Residue by Residue: Editing a Nanobody Against an HTH luxR-Type Domain

The target is an HTH luxR-type domain-containing protein from Actinomycetes, and the binder is a nanobody; residues are numbered sequentially along each chain shown.

Target sequence: MRPRHHDPLARLTPREREVLESMAQGLTNQAIAAALTVSERAVEKHIGNIFTKLDLPPSDTHHRRVSAVLRLKG
Starting nanobody: QVQLQESGGGLVQAGGSLRLSCAASGRTSSIGMTGWFRQAPGKEREFVAAITSLLGLTYDADSVKGRFAISRDNAKNTVYLQMNSLKPEDTAVYYCAAFNIIVTRFIPGLVDYWGQGTQVTVSS

This is the structural model for those sequences.
């Protein structure tokens, strides 16, 4: 366990980490689904779980997808 | 464009170790995963191991699990393959491979950039 990457990333499943890294590459949900050989619905579910595990609630002022990527690169 | 240059191949006795390096240059920010394939004489190119660029998620073929370890030095844009407990069956040309995106099917047709290959020969 790395001290710098605290509990939020540690709670992600391997699949969720693959999805998060693909989001950081700028892929659409359709492209992620094709690359990981899963359905778009599965990708959407993984993204929802990522938002929950990273404590990123719905927001009128911030895009959760951008916030997740910034957390990863930040 | 991305260029990949392997090093560290050679002749080694069975049970020995080698470390391969793959240095990437060019537009390296476009790389999502870097890894290794190998091709023995008369066989098709087969997956060995890969690592993702941001989170360092690792994948390895069953045939090398517990013996080979992939790692990355992001500051040097270099990926390493530590090969321990080498067997004659590991004899092959080892190719560095880069994928622009994260994949979970490791077939040659999905590779975006290849290195030139480095020979590893394991004698009994």
């Amino acid at each position: 366990m790395r001290p710098r990457h605290h509990d939020p990333l540690a709670r992600l499943t391997p699949r969720e980490r693959e999805v998060l890294e693909s989001m950081a590459q700028g892929l659409t949900n359709q492209a992620i689904a094709a690359a990981l050989t899963v359905s778009e619905r599965a990708v959407e579910k993984h993204i929802g779980n990522i938002f929950t595990k990273l404590d990123l609630p719905p927001s009128d002022t911030h895009h959760r997808r951008v916030s997740a990527v910034l957390r990863l690169k930040g | 464009q991305v260029q990949l240059q392997e090093s560290g191949g050679g002749l080694v006795q069975a049970g020995g170790s080698l470390r391969l390096s793959c240095a990437a240059s060019g537009r390296t920010s476009s790389i999502g995963m870097t890894g290794w394939f190998r091709q023995a004489p008369g066989k098709e190119r087969e997956f060995v191991a890969a690592i993702t660029s941001l989170l360092g998620l690792t994948y390895d073929a069953d045939s090398v699990k517990g013996r080979f370890a992939i790692s990355r030095d992001n500051a040097k844009n270099t990926v390493y393959l530590q090969m321990n407990s080498l067997k004659p069956e590991d004899t092959a040309v080892y190719y560095c491979a880069a994928f622009n995106i994260i994949v979970t099917r490791f077939i040659p047709g999905l590779v975006d950039y290849w290195g030139q290959g480095t020979q590893v020969t394991v004698s009994s």

All structures and all binding outcomes described here are computed by a model; none has been measured in a laboratory.

Take the starting nanobody as the parent sequence, the best design so far. What happens if CDR1 takes I31D while CDR2 takes L57F? The pair ranks far worse, so the parent sequence stays. In the parent, I31 sits at the rim near the target's Q25, while L57 lies against the target's R17 and E18. The model finds no trustworthy placement for the variant, so its new contacts cannot be read. Phenylalanine may be too bulky for the space L57 fills, but the two edits came together and the blame cannot be divided.

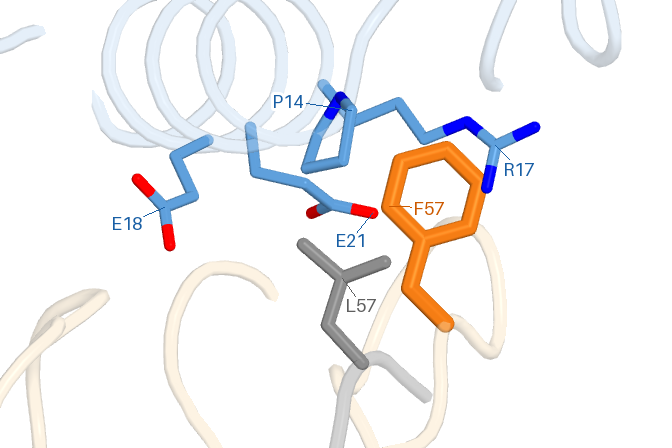
Close-up of L57F, with the old side chain in gray, the new one in orange and the target's P14, R17, E18 and E21 in blue. Throughout, dashed lines are the polar contacts of just the one model drawn; only those that persist from model to model count as bonds in the text.

Now suppose L54 in CDR2 becomes acidic and I102 in CDR3 becomes aromatic: L54E with I102Y. Does the parent sequence gain? No, this pair ranks worse and is set aside. L54 normally rests against the target's E21 and hydrogen-bonds to it through its own backbone; I102 lies against the target's E18 and E21. Again no reliable placement emerges for the variant. A likely reason is that L54E sets a negative charge beside the negative E21, though the share owed to I102Y is unknown.

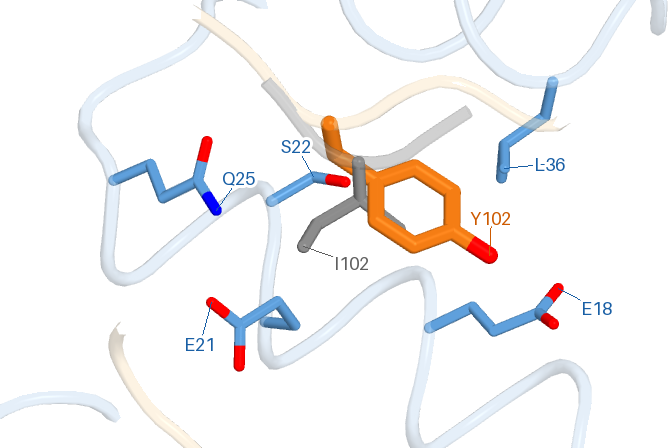
Close-up of I102Y, with the target's E18, E21, S22, Q25 and L36.

What if two lysines are added, S53K in CDR2 and N100K in CDR3? The double edit ranks better and becomes the new parent sequence. Its listed contacts hardly change: residue 53 keeps its backbone hydrogen bond to the target's E21, and residue 100 stays on the fringe near the target's Q25. The contacts therefore do not account for the gain. One inference is that added positive charge suits a target surface carrying E18 and E21, but nothing here separates one lysine from the other.

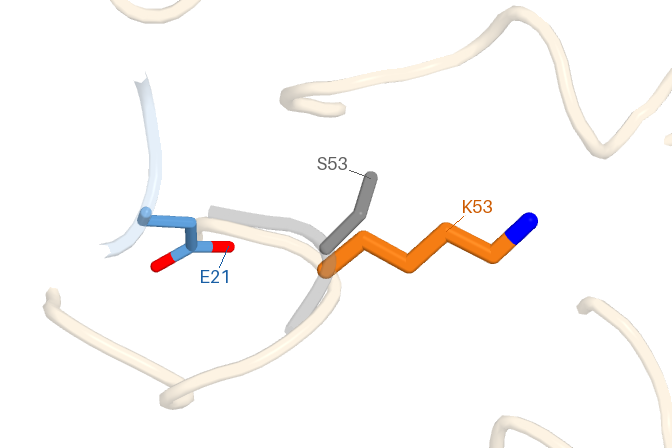
Close-up of S53K, with the target's E21.

With both lysines in place, how does the parent sequence respond to I31Y in CDR1 and V103N in CDR3? It is predicted to bind far more weakly, and neither edit is kept. I31 had only a marginal contact with the target's Q25, and Y31 has no steady contact at all; residue 103 remains at the edge of the target's A35. Nearby, I102 shifts from the target's E18 to S22 and gains a backbone hydrogen bond to Q25, while Y59 now lies against E18. These changes do not explain so large a loss. Putting a polar asparagine near the nonpolar A35 may contribute.

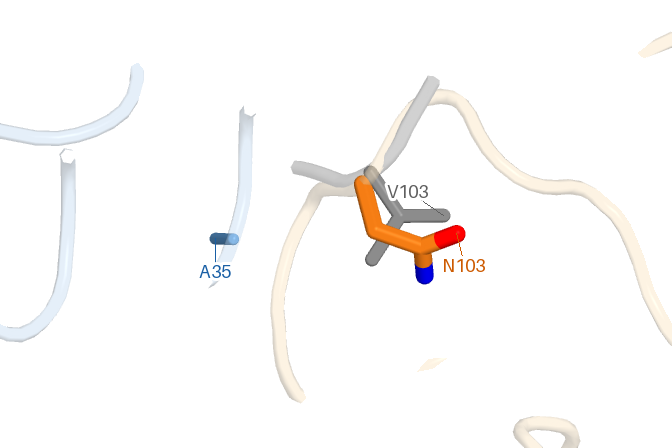
Close-up of V103N, with the target's A35.

Would CDR1 tolerate S30Y together with I31A? The result is about level with the parent sequence, which therefore stands. Both original residues have only slight contact with the target's Q25, and neither replacement makes a steady one. Since little is there to lose, a near-neutral result is unsurprising. It also suggests that trimming I31 to alanine does little harm, at least beside S30Y.

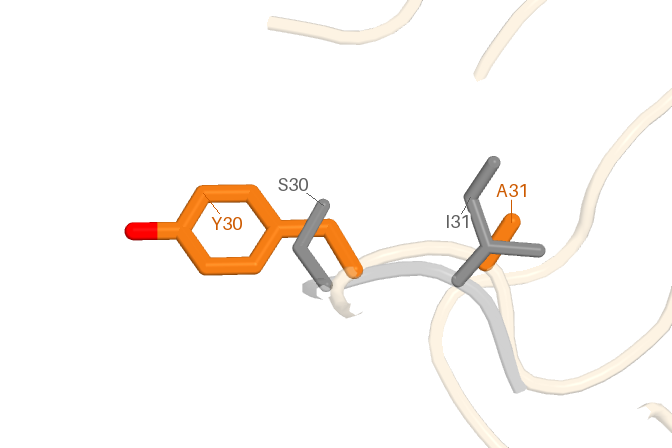
Close-up of I31A and S30Y, where no target residue is close enough to be drawn.

If larger aromatic side chains replace two greasy ones, L55F in CDR2 and I102F in CDR3, does the wider reach help? The pair ranks worse, and the parent sequence is unchanged. This is instructive, because the contact list grows. L55 lies against the target's R17, E21 and L72; F55 gives up R17 but reaches L9, L20 and A24, and keeps its backbone hydrogen bond to E21. F102 trades E21 for L36 and gains a backbone hydrogen bond to Q25. The contacts do not explain the loss; strain from the added bulk is one possibility.

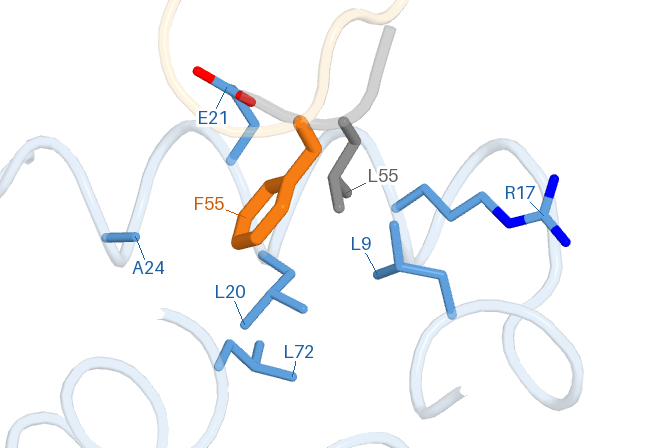
Close-up of L55F, with the target's L9, R17, L20, E21, A24 and L72.

Consider next a swap of polarity within CDR2, where T52V removes a hydroxyl and L55R adds a charge. How does it fare? It ranks far worse, and the parent sequence is retained. T52 hydrogen-bonds to the target's E21, and L55 fills a spot beside the target's R17 and L72. No dependable pose is found for the variant. The chemistry offers a plausible reason: valine's side chain cannot hydrogen-bond to E21, and R55 would bring a positive charge toward the positive R17. The two effects cannot be told apart.

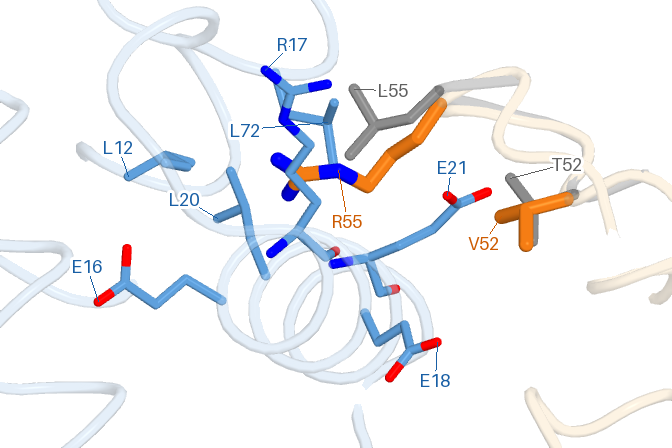
Close-up of L55R and T52V, the variant laid onto the earlier design's pose, with the target's L12, E16, R17, E18, L20, E21 and L72.

What follows from making residue 54 aromatic and residue 59 acidic, L54F with Y59E, both in CDR2? The combination ranks better and becomes the parent sequence. L54 touched the target's E21 and L72; F54 keeps the backbone hydrogen bond to E21 and spreads over E21, A24, Q25 and K73. Y59, by contrast, had a hydrogen bond to the target's E18, and E59 has no steady contact. The broad, flat ring at 54 is the likelier source of the gain, since E59 appears to give something up, but this pair alone does not prove it.

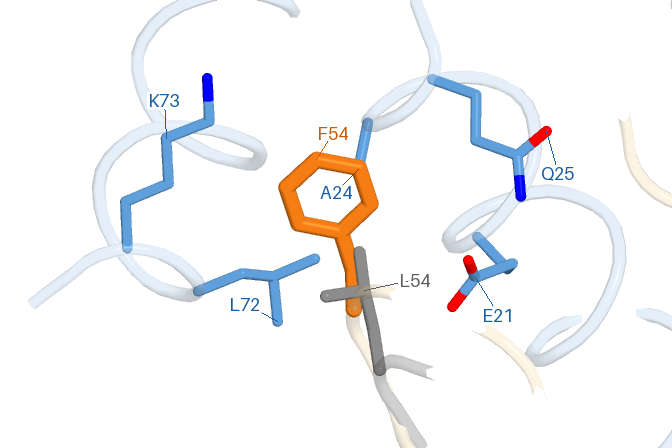
Close-up of L54F, with the target's E21, A24, Q25, L72 and K73.

Can the CDR3 loop take V103I and R105P? This version ranks worse, so the parent sequence holds. Neither original residue has a steady contact in the current parent. I103 only grazes the target's A35, and P105 touches nothing steadily. The neighboring T104 does gain a backbone-to-backbone hydrogen bond with A35, while L55 loses its contact with the target's L9. The contacts do not settle the matter; proline's stiffness may suit this loop poorly.

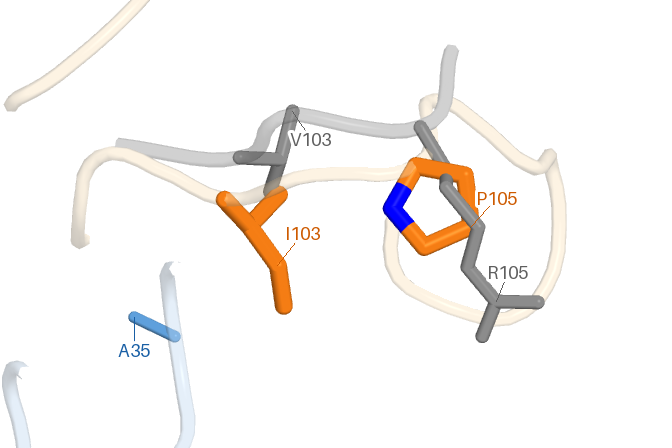
Close-up of V103I and R105P, with the target's A35.

Keep V103I, but pair it with F106L instead of the proline: does the answer change? This time the outcome is about the same as the parent sequence, which is not replaced. I103 again sits at the margin of the target's A35, and residue 106 has no steady contact before or after. I102 adds contact with the target's Q25, and T104 again bonds backbone to backbone with A35. Compared with the previous step, this hints that R105P, more than V103I, was the costly edit there.

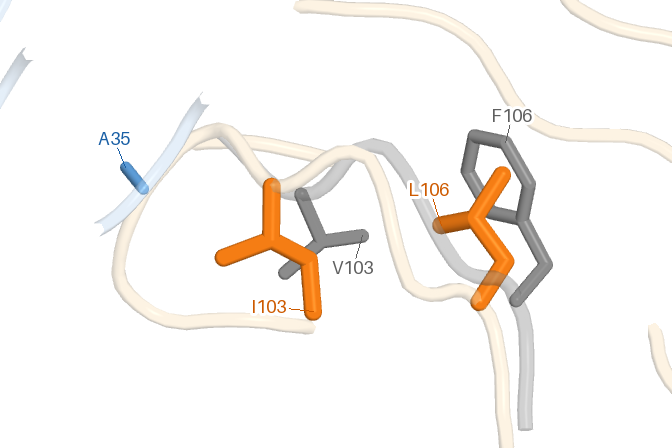
Close-up of V103I and F106L, with the target's A35.

What if F54 gives way to a positive charge, F54R, while I102 in CDR3 is shortened by I102V? The variant ranks far worse, leaving the parent sequence in place. F54 covers the target's E21, A24, Q25 and K73, and I102 lies against E18 and E21 with a backbone hydrogen bond to Q25. The variant has no pose worth reading. Arginine could in principle attract E21, yet it would replace the ring's greasy contact and approach the positive K73. Charge at 54 has now failed with either sign, each time alongside a change at 102.

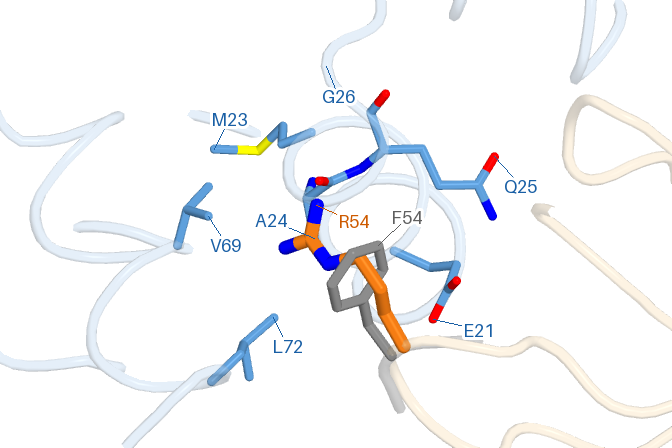
Close-up of F54R, the variant laid onto the earlier design's pose, with the target's E21, M23, A24, Q25, G26, V69 and L72.

Suppose residue 59 returns to tyrosine, E59Y, as CDR3 takes F106L. Is anything gained? Yes: the pair ranks better and is carried forward as the parent sequence. Y59 regains its hydrogen bond to the target's E18 and lies against it, where E59 had no steady contact and a charge of the same sign. L106 still touches nothing steadily. I102 adds contacts with the target's Q25 and L36, T104 gains its backbone bond to A35, and L55 loses L9. Tyrosine is the likelier contributor, since F106L brought no clear gain beside V103I, but the two were not separated.

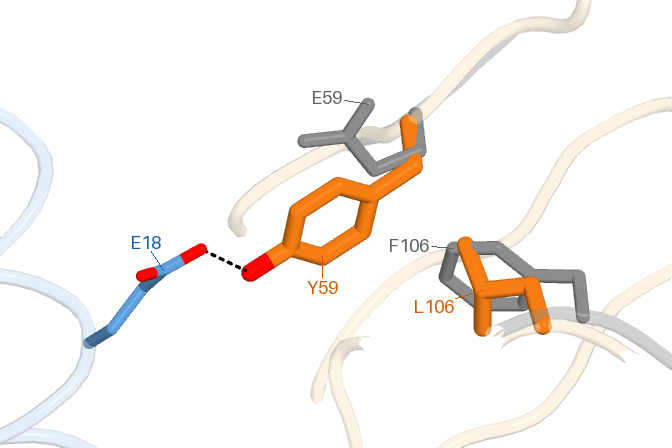
Close-up of E59Y and F106L, with the target's E18.

How does the new parent sequence cope with G32K in CDR1 and L57F in CDR2? Badly: it ranks far worse, and both edits are dropped. G32 uses its backbone to hydrogen-bond with the target's Q25, and L57 lies against R17 and E18. No confident arrangement survives the change. This is a second heavy loss for a pair containing L57F, consistent with phenylalanine being too large there, although G32K may be just as responsible.

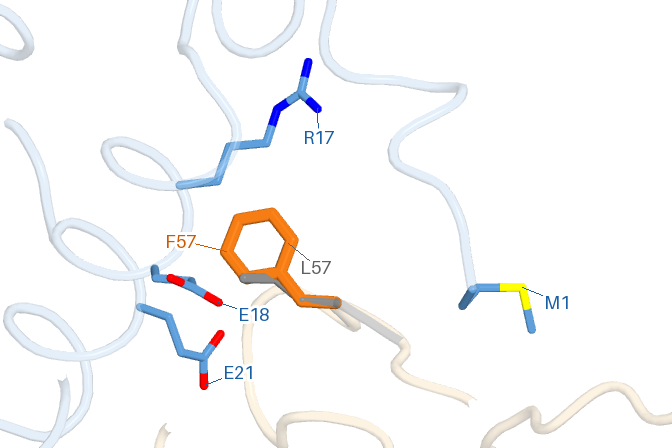
Close-up of L57F, the variant laid onto the earlier design's pose, with the target's M1, R17, E18 and E21.

And if glycine 32 turns acidic, G32E, while residue 54 goes back to leucine, F54L? The variant is predicted to weaken binding by a large margin, and the parent sequence remains. E32 lies against the target's E21 and Q25, placing like charges close together, and the backbone bond from residue 32 to Q25 disappears. L54 keeps its backbone bond to E21 but no longer covers A24, Q25 or K73. K100 gains a backbone hydrogen bond to Q25, while T52, L55 and I102 each lose a contact. Charge repulsion and the smaller side chain both fit the result, in unknown proportion.

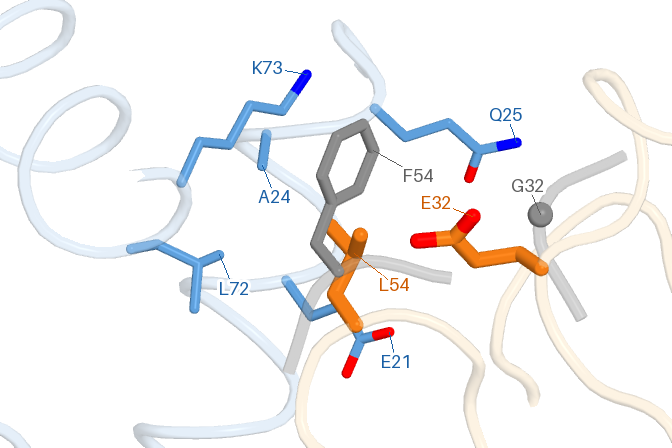
Close-up of F54L and G32E, with the target's E21, A24, Q25, L72 and K73.

Does histidine serve better at 32, with I51F beside it in CDR2? No, G32H with I51F ranks far worse, and the parent sequence stays. H32 lies against the target's Q25 but loses the backbone bond to it. Residue 51 has no steady target contact in either form. Elsewhere, Y59 no longer rests on E18, I102 leaves L36, and T104 loses its bond to A35. A side chain at 32 may crowd this close approach, though I51F could also disturb the nanobody itself.

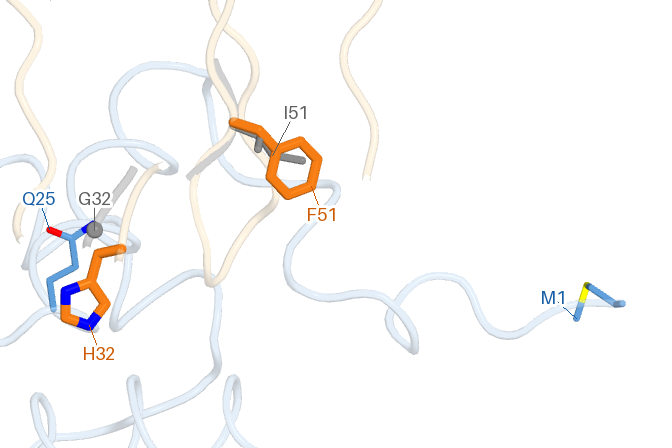
Close-up of G32H and I51F, with the target's M1 and Q25.

What do two modest trims do, T52V in CDR2 and I102V in CDR3? The effect is large: the pair ranks far worse and is not adopted. V52 still rests against the target's E21 but loses the hydrogen bond. I102 lay against E18, E21, S22, Q25 and L36 and bonded to Q25 through its backbone; V102 has only faint contact with this region. The loss of one polar bond and of greasy surface fits the drop, with the shares unresolved.

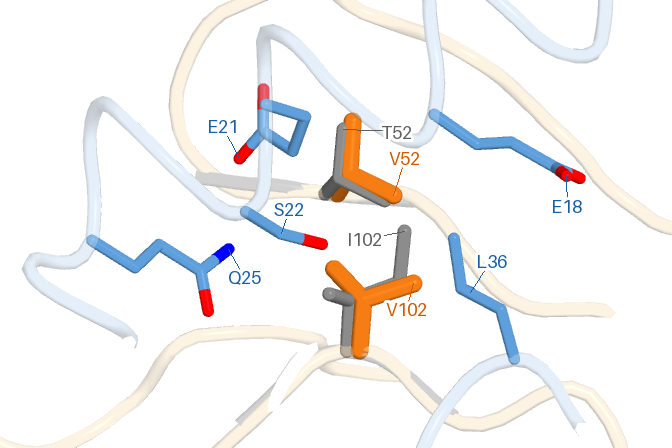
Close-up of I102V and T52V, with the target's E18, E21, S22, Q25 and L36.

The best design overall is thus the parent sequence formed by E59Y with F106L. It differs from the starting nanobody by S53K, L54F, N100K and F106L, and it ranks far better than that start.

Final nanobody: QVQLQESGGGLVQAGGSLRLSCAASGRTSSIGMTGWFRQAPGKEREFVAAITKFLGLTYDADSVKGRFAISRDNAKNTVYLQMNSLKPEDTAVYYCAAFKIIVTRLIPGLVDYWGQGTQVTVSS

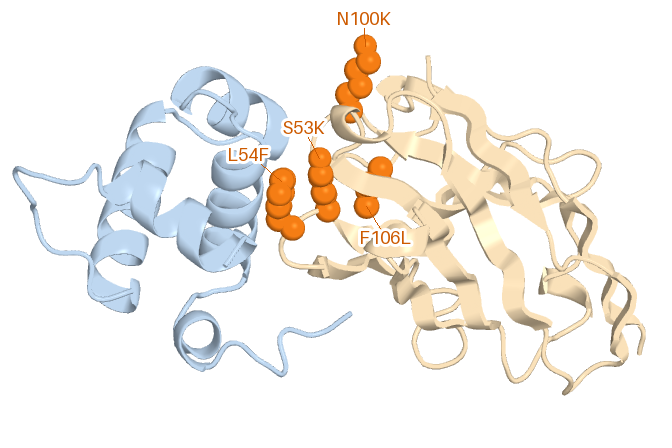
The whole final complex, with the target in pale blue, the binder in pale orange and the side chains that differ from the start as orange spheres.

What, then, does this target want from a binder? The predictions favor a CDR2 that meets the target's E18 and E21 with polar groups and its nonpolar patches with greasy ones. At 52, threonine supplies a hydrogen bond to E21, and both pairs containing T52V fall far behind. At 54, a broad aromatic is favored over leucine, and charge of either sign is best avoided. Leucine remains the choice at 55 and 57, where every replacement came in a losing pair. Tyrosine suits 59, where it bonds to E18. Lysines at 53 and 100 are favored as a pair, perhaps for their charge.

In CDR3, isoleucine at 102 is the side chain to keep: tyrosine, phenylalanine and valine all appeared in losing pairs. I101, never edited, lies against the target's L27, and T104 adds a backbone bond to A35. Position 103 seems to accept isoleucine, while asparagine there and proline at 105 are doubtful. In CDR1, glycine at 32 is strongly favored, since lysine, glutamate and histidine all came with large losses; alanine is tolerated at 31, but aspartate and tyrosine are risky. Because every step changed two residues, these are preferences to test singly, not settled rules.